Researcher: A glutamate in a loop of our target, an HTH arsR-type domain-containing protein from unclassified Chloroflexota, lies against aromatic rings of the starting antibody Fv.

The target sequence: MNGYRWLAKRMKALGHPVRLEIVEVLATEGESCVCHLEARLGLRQANISQHLSRLREAGLVTDRREGLNVYYSLADEHVPSLLAEGRRGMPRGMAPARRRTKGACPCPRCAHEARKARVTPLRIASQDGMH

The starting Fv: VH: QVQLQQSGTELVMPGASVKMSCKASGYTFTFYIMHWVKQRPGQGLEWIGSIYALLDVTSHNEKFKGKATLTVDESSSTAYMQLSSLTSEDSAVYFCSRSTVRDFVLDYWGQGTSVTVSS VL: DIVLTQSPAILSVSPGERVSFSCRASQNVGSVLHWYQQRTNESPRLIIKYASTLLSGIPSRFSGSGSGTDFTLSINSVESEDIADYYCQQNVSLSWTFGGGTKLELK

Co-folded model of the target and the binder:
């Protein structure tokens, strides 16, 4: 695979709002199962799984298996840089819409968060951190 | 060579504030998350919070919200933590440590900053 | 918060002996548990990540095992340089916690 074919594959995979949000969650919250991403993004698991497959095929995320659970993480430190540079042009105050799921997932992260969590708008963490 | 160089020992009065620094070198500062960890004498480790300069994200242990304020200066590759309204419970060694965005483990640590709040 | 309970508080062993450190989590953390070594007057040092993955540069006499709630760090032949405090840490939750530590002493 030549260098521009490799790069184009990665850039195409990032060219979707859901996949950009997945990258942001992985970069700020760490490895995540599909259920965790569903809770953060408010999308069905099948939709999240399809987007993760596209990200993995492009080499932007990797996975590990632990029992019946699959956890996704970023492939390297350069992946969030693509998101950050693209965000530099965003109008001040613009943020992705927050969503939540009503489902539950037995993984440790989702079970722990379900006990603590109530309805909370999903925020770009930079706005929360700046205040 | 990854290095995290922390500012020196602080002796402070109760009710005051202190701001300590953690200067990073040997890596691209914005690609990693900076964490702060408290260790009181003879006691274990306690996570305070983190700051990810690249995405401008700050997170806190709920116990330290209002106590610790985390900032960065990207141009100098330096992270800062300010502790406010100091009490004797804040007397401790404070470490900075970085994590990767892949696995979020604390792979390199500063030497620690000792803070003593006089009684 | 997820509480990590380390036992015992102090381990006293002779050089060359095998030693095991216990860490018990109050909730299932999967394999998201890490081990740190801290020698006297030094910073903590990451030695094992994800329960069992040994970091580069850490002697092979160190190993880790476990998943869920029960975790073990082992040294199969203790050397004098291993005298330190050992901490487990989880980051399954967004509010990270450490165990209380186990002090390793030589007799």

Modeller: That is Glu77, numbering sequentially along each chain, as I also do for the antibody. The heavy chain covers its loop and the target helices bearing Ala27 and Pro80, while the light chain reaches target Arg64, Glu66 and the helix around His112. All structures and binding effects here are computed, and would need confirming by experiment.

Researcher: Does binding survive heavy-chain T100S intact?

Modeller: Yes, and it is predicted to improve. In CDR-H3, Thr100 only grazes target Glu77, and serine makes no lasting contact. Elsewhere, heavy-chain Phe31 gains target Ser81 and heavy-chain Val101 gains target Ala27, so removing the methyl group may let neighbouring residues settle closer. This candidate becomes the parent sequence.

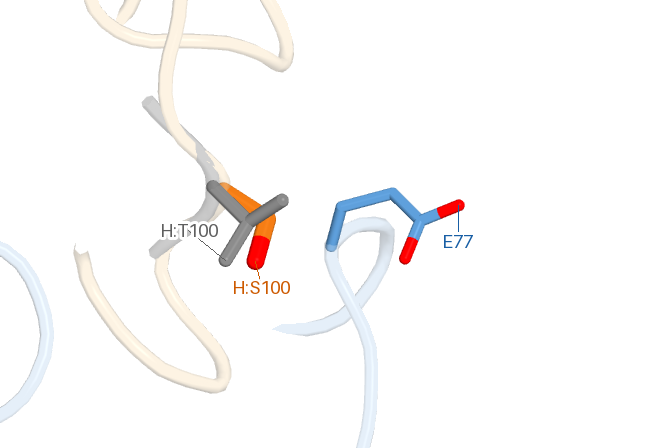
Heavy-chain T100S beside target Glu77, with the old side chain gray, the new one orange and the target blue. The close-ups each come from a single predicted structure, whose polar contacts are dashed; the description keeps to bonds found in a majority of the models.

Researcher: What would you expect heavy-chain L55V to do to binding strength, if anything?

Modeller: Probably weaken it. Leu55 in CDR-H2 rests against target Ala84, whereas valine meets target Thr28 instead. The shorter side chain seems to trade a nonpolar helix surface for a less useful contact. The parent sequence keeps leucine.

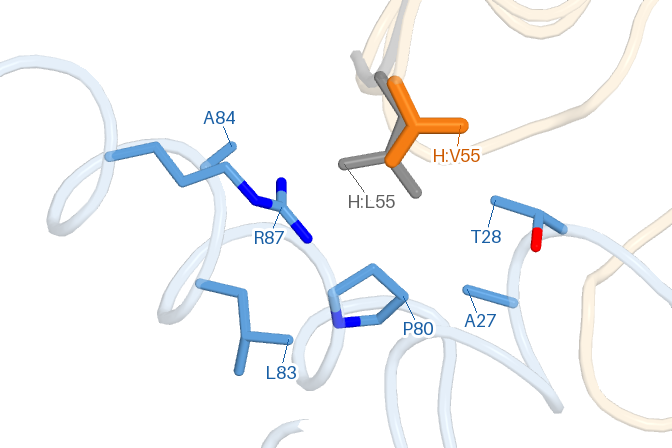
Heavy-chain L55V with target Ala27, Thr28, Pro80, Leu83, Ala84 and Arg87.

Researcher: Tell me whether heavy-chain F31W/T58A binds better or worse than the parent sequence.

Modeller: Worse, by prediction. Phe31 in CDR-H1 lies against target Glu77, His78 and Ser81. Tryptophan keeps Glu77 and His78 and forms a hydrogen bond to Ser81. In CDR-H2, alanine loses the faint contact that Thr58 makes with target Gln127. The larger ring may fit less well, but either mutation could be responsible, and neither is kept.

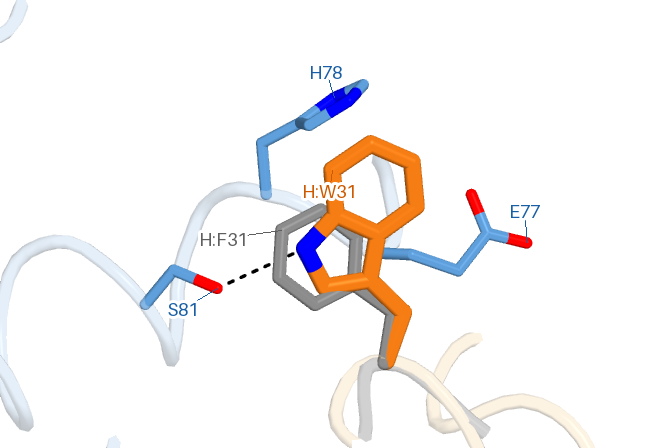
Heavy-chain F31W with target Glu77, His78 and Ser81.

Researcher: Is the effect of heavy-chain Y52H on affinity positive, negative or null?

Modeller: Negative, as modelled. Tyr52 in CDR-H2 sits against target Ala27, while histidine meets target Pro80. Heavy-chain Phe31, Tyr32 and Leu54 lose target Ser81, Glu77 and Pro80 respectively, although heavy-chain Leu55 gains target Pro80 and heavy-chain Phe104 gains target Glu29. The smaller, more polar ring apparently unsettles the surrounding packing, and tyrosine stays.

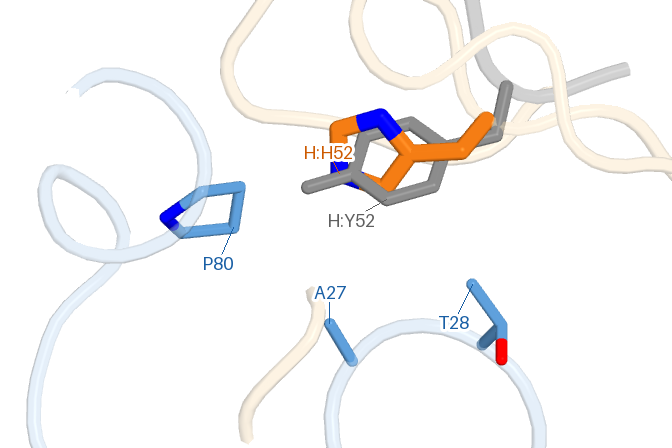
Heavy-chain Y52H with target Ala27, Thr28 and Pro80.

Researcher: Does binding come through heavy-chain Y52F/R102G intact?

Modeller: No, it is predicted to weaken greatly. In the parent sequence, Tyr52 touches target Ala27, and Arg102 in CDR-H3 runs along target Ala75, Asp76 and Glu77, with a hydrogen bond to the Ala75 backbone and a salt bridge to Glu77. The candidate cannot be placed reliably on the target, so its contacts are unknown. Losing the arginine side chain is a plausible cause, but the missing tyrosine hydroxyl may matter too. Both mutations are dropped.

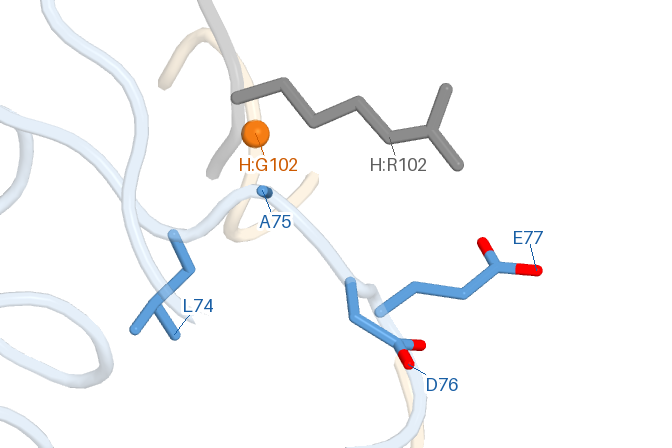
Heavy-chain R102G with target Leu74, Ala75, Asp76 and Glu77.

Researcher: What do you expect heavy-chain F31Y to do to binding strength?

Modeller: Probably nothing. Tyrosine meets target Glu77, His78 and Ser81 just as phenylalanine does, and heavy-chain Val101 picks up target Pro80. The added hydroxyl appears to be tolerated without contributing, so the parent sequence is unchanged.

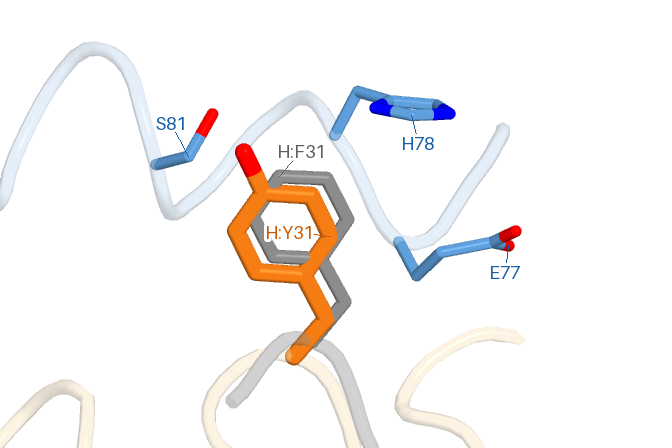
Heavy-chain F31Y with target Glu77, His78 and Ser81.

Researcher: Does heavy-chain D56L/V101R leave binding better or worse than the parent sequence?

Modeller: Far worse, in the prediction. Asp56 in CDR-H2 normally hydrogen-bonds to target Ser126, and Val101 in CDR-H3 nestles among target Ala27, Leu74 and Glu77. No trustworthy bound arrangement emerges for the candidate. A long, charged arginine may not fit that partly nonpolar spot, though its effect cannot be separated from losing the aspartate. Neither mutation goes forward.

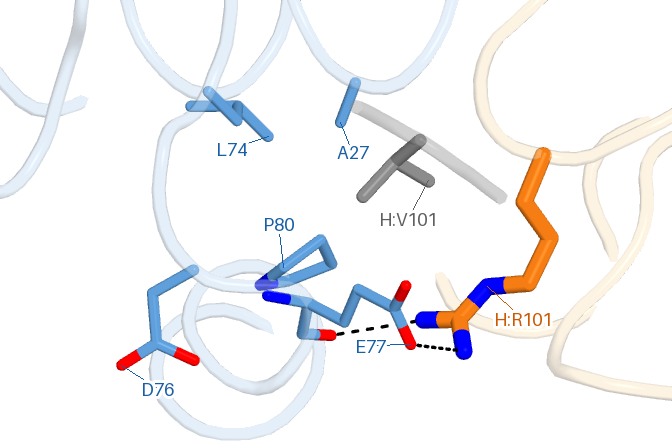
Heavy-chain V101R with target Ala27, Leu74, Asp76, Glu77 and Pro80.

Researcher: Is heavy-chain R102H positive, negative or null for affinity?

Modeller: Negative, as computed. Histidine lies against target Leu74, Ala75 and Asp76, but lacks arginine's salt bridge to Glu77 and hydrogen bond to the Ala75 backbone. Heavy-chain Val101 also exchanges target Ala27 for Pro80. This acidic loop seems to favour a long, positive side chain, which also fits the candidate carrying glycine here. Arginine stays.

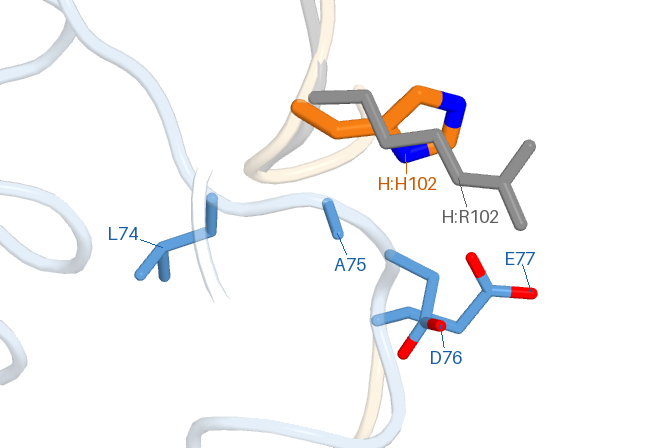
Heavy-chain R102H with target Leu74, Ala75, Asp76 and Glu77.

Researcher: Does binding survive light-chain N28R?

Modeller: Yes, it is predicted to stay intact. Asn28 in CDR-L1 rests on target Pro108, which arginine only brushes. That contact probably contributes little, and the new charge finds no steady partner on the target. The parent sequence keeps asparagine.

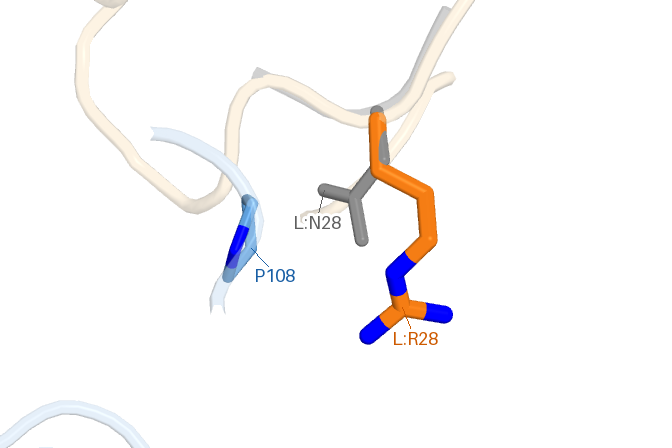
Light-chain N28R with target Pro108.

Researcher: What would you expect heavy-chain F31L/V57S to do to binding?

Modeller: Probably strengthen it. Leu31 keeps phenylalanine's contacts with target Glu77 and His78 but gives up Ser81. In CDR-H2, Ser57 skims target Thr28 much as valine does. These contacts do not explain the gain, and neither mutation can take the credit alone. Both join T100S in the parent sequence.

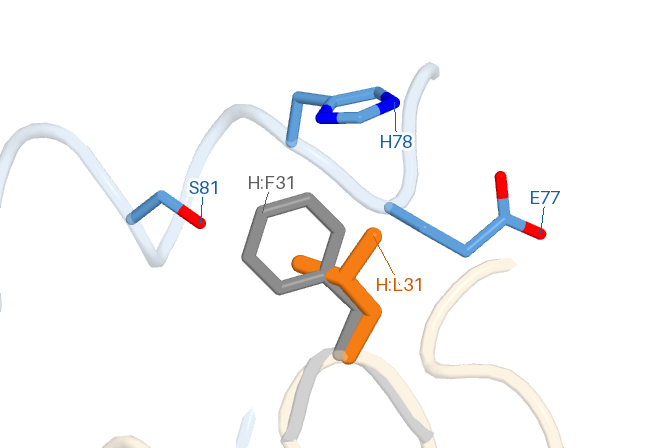
Heavy-chain F31L with target Glu77, His78 and Ser81.

Researcher: Tell me whether light-chain N28G binds better or worse than this parent sequence.

Modeller: Neither; predicted binding looks about equal. Asparagine and glycine both make only glancing contact with target Pro108. Together with the arginine result, this suggests that the side chain matters little here. The mutation is not kept.

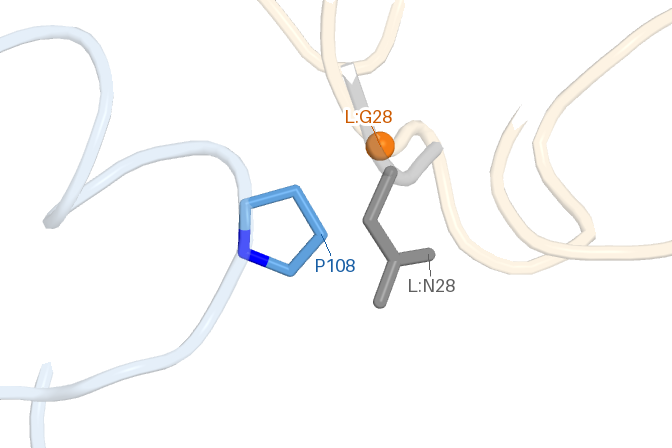
Light-chain N28G with target Pro108.

Researcher: Is the effect of heavy-chain L54K on affinity positive, negative or null?

Modeller: Negative, by prediction. Leu54 in CDR-H2 lies across target Pro80, Ser81 and Ala84. Lysine keeps those contacts and adds a hydrogen bond to Ser81. Heavy-chain Leu55 gains target Pro80, but heavy-chain Tyr52 loses target Ala27. Placing a charge on this largely nonpolar helix face may cost more than the hydrogen bond returns. Leucine stays.

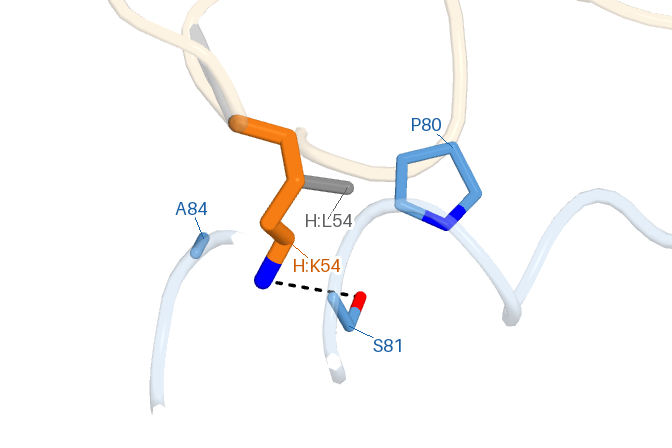
Heavy-chain L54K with target Pro80, Ser81 and Ala84.

Researcher: Does binding survive light-chain S95A intact?

Modeller: Yes, intact, as modelled. Ser95 in CDR-L3 hardly reaches target Lys116, and alanine has no persistent contact. Heavy-chain Leu31 also loses target His78, without an evident penalty. The serine hydroxyl looks dispensable, but removing it brings no gain, so the parent sequence stands.

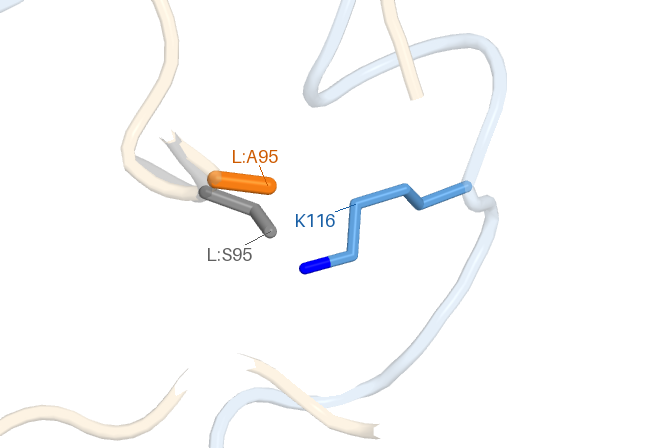
Light-chain S95A with target Lys116.

Researcher: What, if anything, should heavy-chain I33W do to binding strength?

Modeller: I would expect it to strengthen binding. Ile33 in CDR-H1 only just reaches target Ala27, whereas tryptophan hydrogen-bonds to the Ala27 backbone and leans against target Thr28. The indole probably spans a gap that isoleucine leaves open, offering both a broad surface and an NH donor. The mutation is kept.

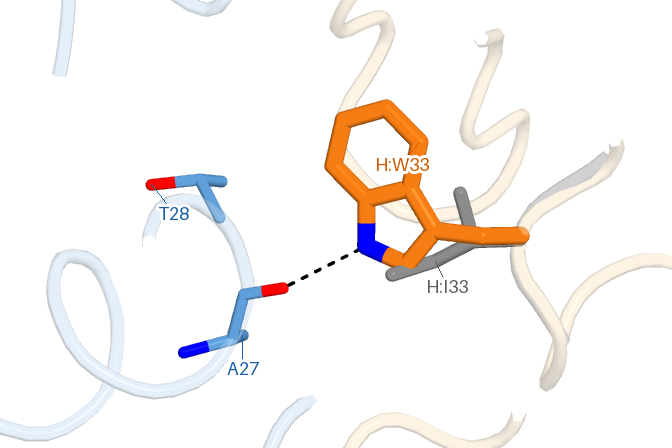
Heavy-chain I33W with target Ala27 and Thr28.

Researcher: Which candidate is best overall?

Modeller: The one carrying heavy-chain F31L/I33W/V57S/T100S, with the light chain unchanged. It is predicted to bind far better than the starting Fv, and its interface is modelled with confidence. In this complex, heavy-chain Ser100 does rest against target Glu77.

Its sequence: VH: QVQLQQSGTELVMPGASVKMSCKASGYTFTLYWMHWVKQRPGQGLEWIGSIYALLDSTSHNEKFKGKATLTVDESSSTAYMQLSSLTSEDSAVYFCSRSSVRDFVLDYWGQGTSVTVSS VL: DIVLTQSPAILSVSPGERVSFSCRASQNVGSVLHWYQQRTNESPRLIIKYASTLLSGIPSRFSGSGSGTDFTLSINSVESEDIADYYCQQNVSLSWTFGGGTKLELK

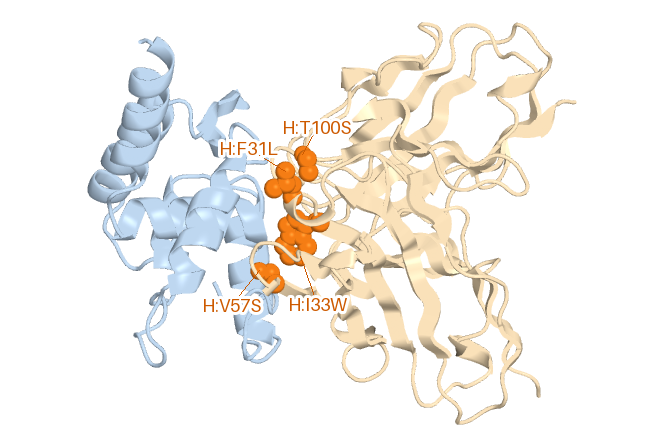
The whole final complex, with the target pale blue, the binder pale orange and the side chains that differ from the start as orange spheres.

Researcher: So what does this target want from a binder?

Modeller: The predictions favour a long, positive side chain, heavy-chain Arg102, along the target's acidic Ala75 to Glu77 loop, with compact heavy-chain Val101 beside it. They favour nonpolar heavy-chain Leu54 and Leu55 on the target helix from Pro80 to Ala84. Around target Ala27 and Thr28 they favour large aromatics, with heavy-chain Tyr52 providing packing and Trp33 adding a hydrogen bond to the target backbone. Serine is preferred to threonine at heavy-chain position 100, while heavy-chain Leu31 and Ser57 are supported only as a pair.

Light-chain Gln27, Ser31 and Val92 supply hydrogen bonds around target His112, Glu66 and Arg109 respectively, although no candidate tests their importance. Light-chain positions 28 and 95 tolerate the mutations tried.

On the heavy chain, the predictions argue against shortening Leu55, putting lysine at position 54, or replacing Tyr52 or Arg102 with histidine. They also disfavour F31W/T58A and, most strongly, Y52F/R102G and D56L/V101R. An added hydrogen bond is not enough in itself: the favoured one comes with new packing, at a position that previously makes little contact.